Fitting an antibody to a mixed surface on pyridoxamine 5'-phosphate oxidase

This site on pyridoxamine 5'-phosphate oxidase from Nocardioides mixes nonpolar side chains with aspartates, arginines and exposed backbone. A binder, here an antibody Fv, must cover the greasy parts while compensating polar groups for the water they lose. All structures and outcomes below are computed predictions, not assay measurements.

Target sequence: MSVVVDLADLPDRLAEYDRGYLLTSRDGLVKAVSVRAVPADGVLRVPTPGRGSVANVGAHPPVTLLFPPLANPGMTLLVDGTAVADGDDVVITPTGAVLHKPVS

Starting antibody: VH: QVQLVQSGAEVKKPGSSVKVSCKASGYTFNRHAIHWVRQAPGQGLEWMGIIHIDVDIAYYNQRFKGRVTITADESTSTAYMELSSLRSEDTAVYYCARGLWILMAIVYWGQGTLVTVSS VL: DIVMTQTPLSLSVTPGQPASISCRSSQSLLLSKDNNRLHWYLQKPGQSPQLLIYKASNRASGVPDRFSGSGSGTDFTLKISRVEAEDVGVYYCMQSLQTPYTFGQGTKLEIK

Co-folded model of the target and the binder:
């Protein structure tokens, strides 16, 4: 079951979470890396996710951030967006967000 | 009623350091980044850097490489900018500023702090 | 670094007349659809900057409708349809696409 998150509320929702994962893809292969995402001025910045993730973003801008719940029970936050590289960082413009109930 | 209130004007000698404070109120301090921008007399605005307070990560304009340090103290809701090895060309008004997420832009500015560097 | 170039650097305008300020960036500021990371600020004499226009064309709250922004990509324009005495100050464009964030040189607007 998924609940839509208003993107205007995204910084407040993100504050309920800690580390997450940046999911990037290239040539049909998904790469997942542990990251922090910092909201500022309408974008999410992912500091230094690694060269592979930066390269994937350059080839394929659509990405997803996944934040598992900090406690049980809890909801997973999924944020879809379009990413660009900024040096060693990835900058994501959110396009959608949902709360997803983990399987029990 | 977001407010950013900065410390008072300072006069410094070349080679010394200055630390400007920015006290925030009217919002949850660690939920928003703080920018620092300076303006030399009769000159334009120059972005110095940003601190993401909740994760304690700062980014700097490379023009100031090694001379600027931006920090925050959550217990006092205060951000700081320290500029070291001061030169006469560092004479400027220094602003702290905060964005508004929905507008995707800087909206709130402190009153500015004049730092004068003279021999 | 993204270079922001404003023209003209100064304007002297008779009250009631229009004014137009150009801002050009060294690379496209379009991050995503309708999201040009270009903003306009006014700094009135003795004051901190204030936001006028965000994302190229959106007026900030409380900004009179005689101010309008347009453009996309690398070329942007701020227009004032009828200049008033309270519009005196320095106008800056700013990009927030890529660090370091950068401002144009400023355009000083004065009343004749």
């Amino acid at each position: 079951m998924s609940v839509v998150v208003d993107l205007a509320d995204l910084p407040d929702r993100l504050a309920e979470y800690d580390r997450g994962y940046l999911l990037t893809s290239r040539d049909g292969l998904v790469k997942a890396v542990s990251v922090r995402a910092v909201p500022a001025d309408g974008v999410l910045r992912v500091p230094t996710p690694g060269r592979g993730s930066v390269a994937n973003v350059g080839a394929h801008p659509p990405v997803t951030l996944l934040f598992p719940p900090l406690a049980n029970p809890g909801m997973t936050l999924l944020v879809d967006g379009t990413a660009v590289a900024d040096g060693d960082d990835v900058v994501i413009t959110p396009t959608g967000a949902v709360l997803h109930k983990p399987v029990s | 009623q977001v407010q950013l209130v900065q410390s008072g004007a300072e006069v410094k000698k070349p080679g010394s350091s200055v630390k400007v404070s920015c006290k925030a109120s009217g919002y949850t301090f660690n939920r928003h980044a703080i920018h620092w921008v300076r303006q030399a007399p009769g000159q334009g605005l120059e972005w110095m850097g940003i601190i993401h307070i909740d994760v304690d990560i700062a980014y700097y304009n490379q023009r100031f490489k090694g001379r600027v340090t931006i920090t925050a103290d959550e217990s006092t809701s205060t951000a700081y900018m320290e500029l070291s090895s001061l030169r006469s060309e560092d004479t400027a008004v220094y602003y702290c500023a905060r964005g508004l997420w929905i507008l995707m832009a800087i909206v709130y500015w402190g009153q500015g702090t004049l730092v004068t560097v003279s021999s | 670094d993204i270079v922001m170039t404003q023209t003209p650097l100064s304007l002297s305008v008779t009250p009631g007349q229009p004014a137009s300020i150009s801002c050009r960036s060294s690379q496209s500021l379009l991050l995503s659809k309708d999201n040009n990371r270009l903003h306009w600020y006014l700094q009135k004499p003795g004051q901190s900057p204030q936001l006028l226009i965000y994302k190229a064309s959106n007026r900030a709250s409380g900004v009179p409708d005689r101010f309008s922004g347009s453009g996309s990509g690398t070329d942007f324009t701020l227009k004032i349809s009828r200049v008033e005495a309270e519009d005196v100050g320095v106008y800056y464009c700013m990009q927030s696409l890529q660090t370091p964030y950068t401002f144009g040189q400023g355009t000083k607007l004065e009343i004749k």

Numbering is sequential along each chain; antibody residues are marked heavy or light, and the rest are the target's.

The first round puts arginine in place of heavy Ala105 and tyrosine in place of light Gln98, which graze Asp41 and Asp86 respectively. The pair is predicted to weaken binding. No reliable pose emerges, and neither edit can be blamed alone.

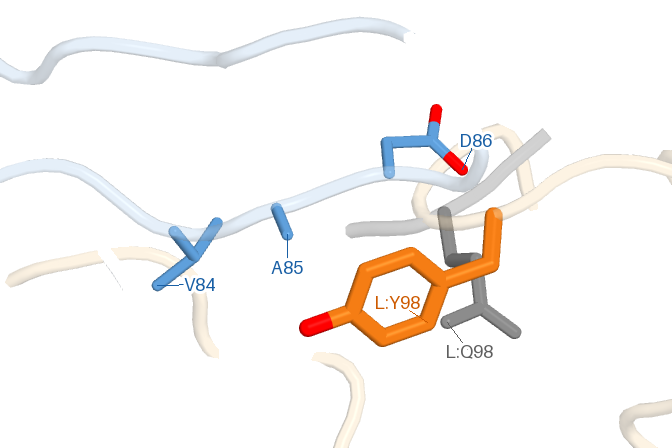
Tyrosine (orange) in place of light Gln98 (gray), with target Val84, Ala85 and Asp86 (blue). Here and below, any dashes link polar atoms that lie close in one sampled model; the text follows the consensus of the predictions, so the two can differ.

Round two combines leucine in place of heavy Met104, which rests on Asp41 and Gly42, with arginine in place of heavy Ala105, beside Asp41. By the score, this is inferior to the start. The pose is again uncertain; the shared arginine is a suspect, but is never tested alone.

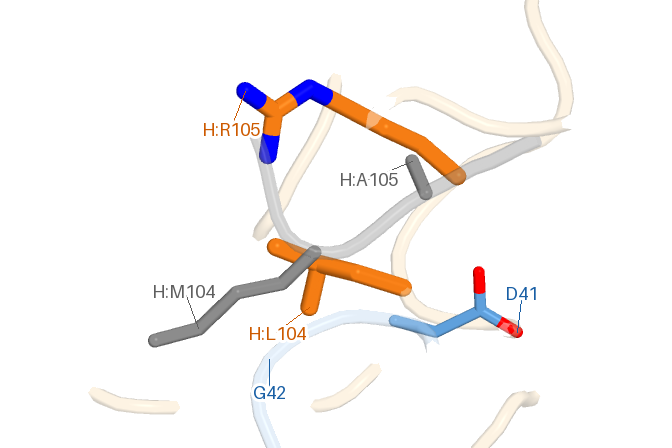
Heavy Leu104 and Arg105 overlaid on the earlier pose, with target Asp41 and Gly42.

Round three tries glycine in place of heavy Met104, against the same two residues. It is predicted to improve binding, giving the best design so far. Glycine only brushes Asp41 and Gly42, which suggests that this target loop prefers room to extra packing.

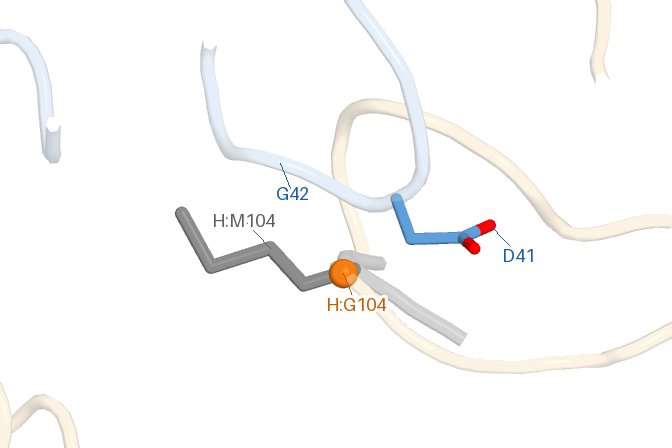
Glycine in place of heavy Met104, with target Asp41 and Gly42.

Next comes glutamine in place of heavy Trp101. This CDR-H3 tryptophan hydrogen-bonds to the Leu7 backbone and nestles among Ala8, Leu10, Pro11, Pro39, Val43, Leu44 and their neighbours. The edit is predicted to be strongly deleterious. No dependable pose remains, probably because a small polar amide cannot fill this nonpolar pocket.

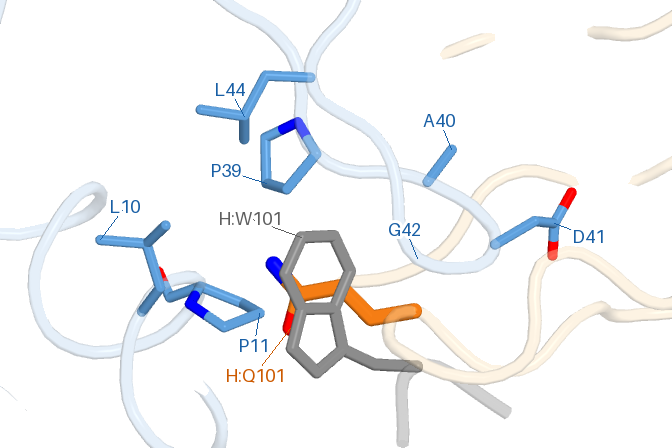
Heavy Gln101 overlaid on the earlier pose, with target Leu10, Pro11, Pro39 and Leu44.

Round five places arginine in place of heavy Asp54, a CDR-H2 residue that scarcely reaches Val38. This is predicted to strengthen binding greatly, and is kept. Arginine lies against Ala15 and hydrogen-bonds to the Tyr17 backbone. The likely advantage is a long side chain carrying donors that aspartate lacks.

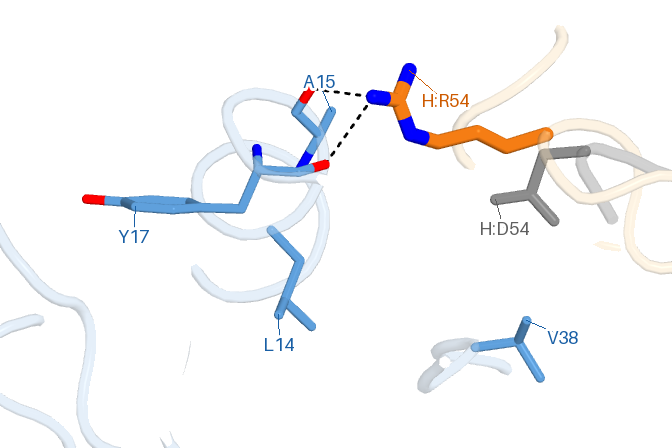
Arginine in place of heavy Asp54, with target Ala15, Tyr17 and Val38.

Round six tests tyrosine in place of heavy Val55, which contacts Arg36 and Val38. The edit is predicted to be neutral, so valine stays. The ring keeps Val38 and exchanges Arg36 for Pro39, apparently an even trade.

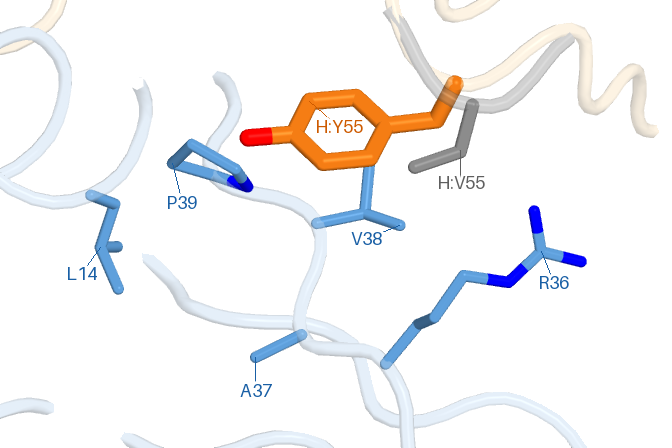
Tyrosine in place of heavy Val55, with target Arg36, Val38 and Pro39.

Round seven puts tyrosine in place of heavy Arg31, which in the best design so far forms a salt bridge with Asp12 and leans on Ala15. This is predicted to impair binding. Tyrosine touches both helix residues, but the lost charge pairing probably matters more.

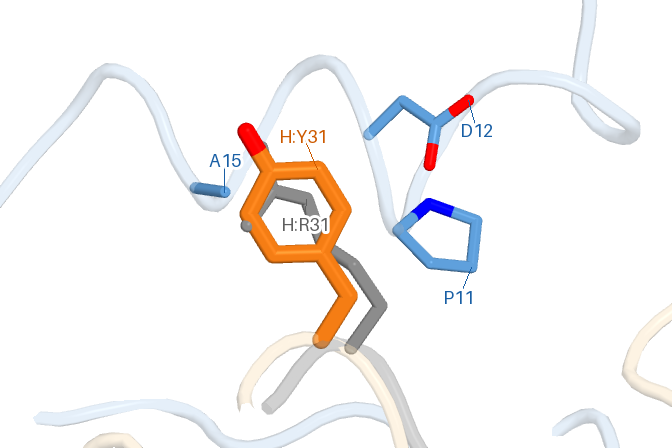
Tyrosine in place of heavy Arg31, with target Pro11, Asp12 and Ala15.

Round eight pairs arginine in place of heavy Gly99, at the edge of Asp41, with serine in place of the pocket-filling heavy Trp101. The variant is far inferior by the score and cannot be placed reliably. An emptied pocket would agree with round four, though arginine may add crowding.

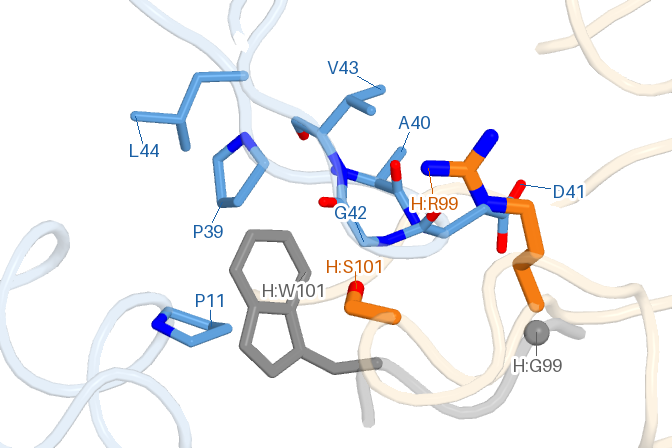
Heavy Arg99 and Ser101 overlaid on the earlier pose, with target Pro11, Pro39, Asp41 and Leu44.

Round nine brings leucine in place of heavy Ile57, which sits on Pro47, and threonine in place of heavy Leu100, which skims Asp41. Together they are predicted to be beneficial, and both carry forward. Leucine retains Pro47, while threonine lightly touches Asp41 and Gly42. Elsewhere, light Tyr101 gains a hydrogen bond to Arg45 and heavy Trp101 loses contact with Ala40. A small shift in seating may explain the gain, which cannot be assigned to either edit.

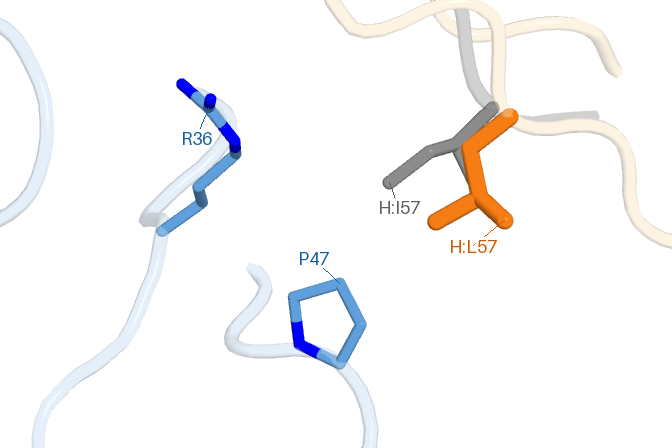
Leucine in place of heavy Ile57, with target Arg36 and Pro47.

Round ten tries arginine in place of light Gln98, now resting against Asp86. Predicted binding is about the same, and glutamine remains. Arginine keeps that contact and hydrogen-bonds to the Ala85 backbone, while light Ser32 meets Thr82. These added contacts do not explain the flat result.

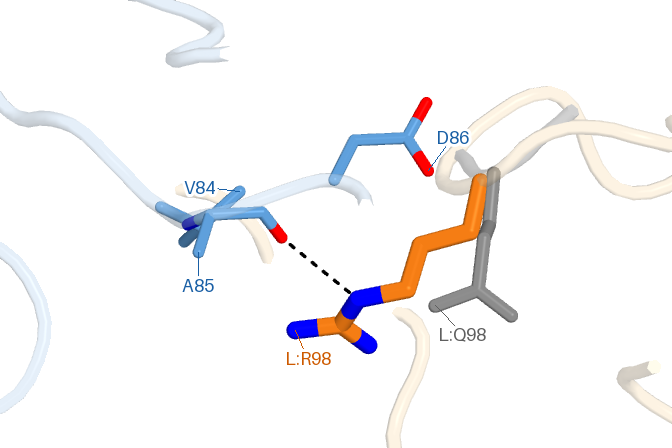
Arginine in place of light Gln98, with target Val84, Ala85 and Asp86.

Round eleven sets isoleucine in place of heavy Gly104, in faint contact with Asp41 and Gly42. It is predicted to weaken binding severely. Isoleucine presses on both, and two hydrogen bonds disappear, light Ser32 to Thr93 and light Tyr101 to Arg45. Bulk here plausibly pushes the partners out of register, consistent with glycine's advantage over methionine.

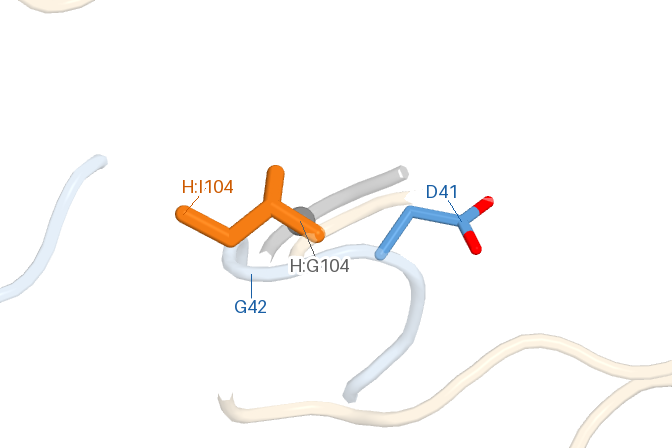
Isoleucine in place of heavy Gly104, with target Asp41 and Gly42.

Round twelve has aspartate in place of heavy His52, which covers Val38, and alanine in place of heavy Gly104, beside Asp41 and Gly42. The combination is predicted to impair binding greatly, and its pose is unresolved. Charge against a nonpolar residue, crowding at the loop, or both could be responsible.

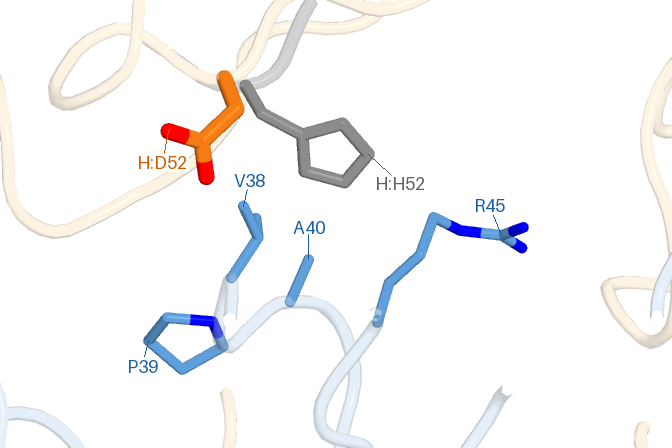
Aspartate in place of heavy His52, with target Val38, Ala40 and Arg45.

Round thirteen uses arginine in place of heavy Trp101, in the pocket, and glycine in place of light Ser32, which hydrogen-bonds to Thr93. By the score, the result is far inferior. Arginine touches Pro11, forms a salt bridge with Asp12 and bonds backbone to backbone with Gly42, but most pocket contacts vanish. Glycine gives up Thr93 and hardly reaches Thr82, and heavy Arg31 leaves Ala15. The new polar contacts seem unable to repay these losses.

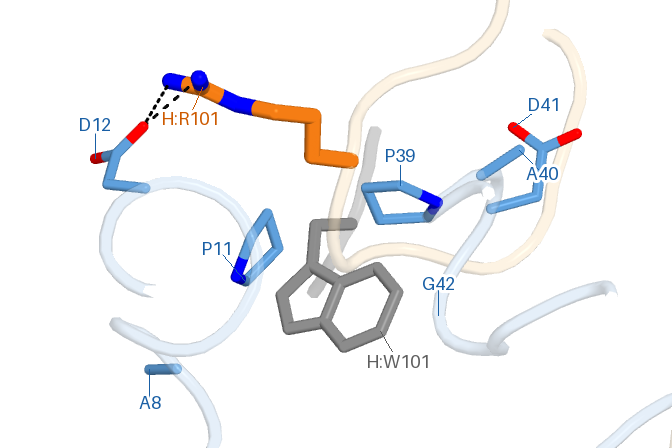
Arginine in place of heavy Trp101, with target Pro11, Asp12 and Gly42.

Round fourteen introduces leucine in place of heavy Ile50 and aspartate in place of heavy Gly104. Both old residues graze Asp41, and the glycine also Gly42. The pair is predicted to be highly deleterious. Without a trustworthy pose, crowding and repulsion between the new aspartate and Asp41 are only plausible causes, and leucine may contribute.

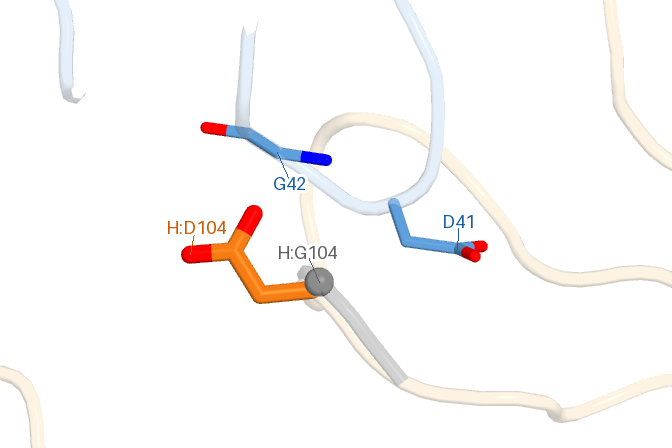
Aspartate in place of heavy Gly104, with target Asp41 and Gly42.

Round fifteen puts tyrosine in place of heavy His52, on Val38, and isoleucine in place of light Leu31, on Val84. These edits are predicted to strengthen binding, and both are kept. Tyrosine spans Val38, Ala40 and Arg45, hydrogen-bonding to the last, while isoleucine stays on Val84. Heavy Trp101 regains Ala40 and light Thr99 gains a hydrogen bond to Asp86, though light Ser32 loses Thr93. Tyrosine's broader reach is a reasonable explanation, but its effect is not isolated.

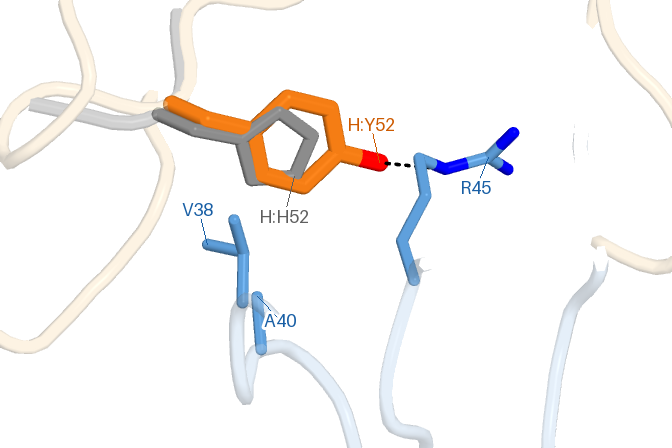
Tyrosine in place of heavy His52, with target Val38, Ala40 and Arg45.

This variant is the best overall, far superior to the start by the score, with a confidently modelled interface. It carries heavy Tyr52, Arg54, Leu57, Thr100 and Gly104, plus light Ile31.

Final antibody: VH: QVQLVQSGAEVKKPGSSVKVSCKASGYTFNRHAIHWVRQAPGQGLEWMGIIYIRVDLAYYNQRFKGRVTITADESTSTAYMELSSLRSEDTAVYYCARGTWILGAIVYWGQGTLVTVSS VL: DIVMTQTPLSLSVTPGQPASISCRSSQSLLISKDNNRLHWYLQKPGQSPQLLIYKASNRASGVPDRFSGSGSGTDFTLKISRVEAEDVGVYYCMQSLQTPYTFGQGTKLEIK

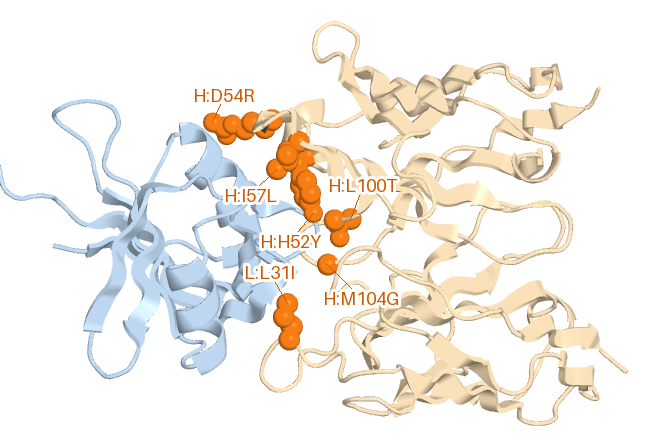
The final complex, with the target pale blue, the antibody pale orange and changed side chains as orange spheres.

For this target, the predictions favor a large aromatic anchor, heavy Trp101, in the pocket between helix and strands, and glycine at heavy 104 beside Asp41 and Gly42. They favor arginine at heavy 31 to pair with Asp12, and at heavy 54 to reach the backbone of Ala15 and Tyr17. With less certain individual credit, they favor tyrosine at heavy 52 across Val38 and Arg45, and aliphatic side chains at heavy 57 and light 31 over Pro47 and Val84. They argue against polar or charged replacements for the anchor, giving up the Asp12 salt bridge, and bulk at heavy 104, and more tentatively against adding charged side chains beside Asp41.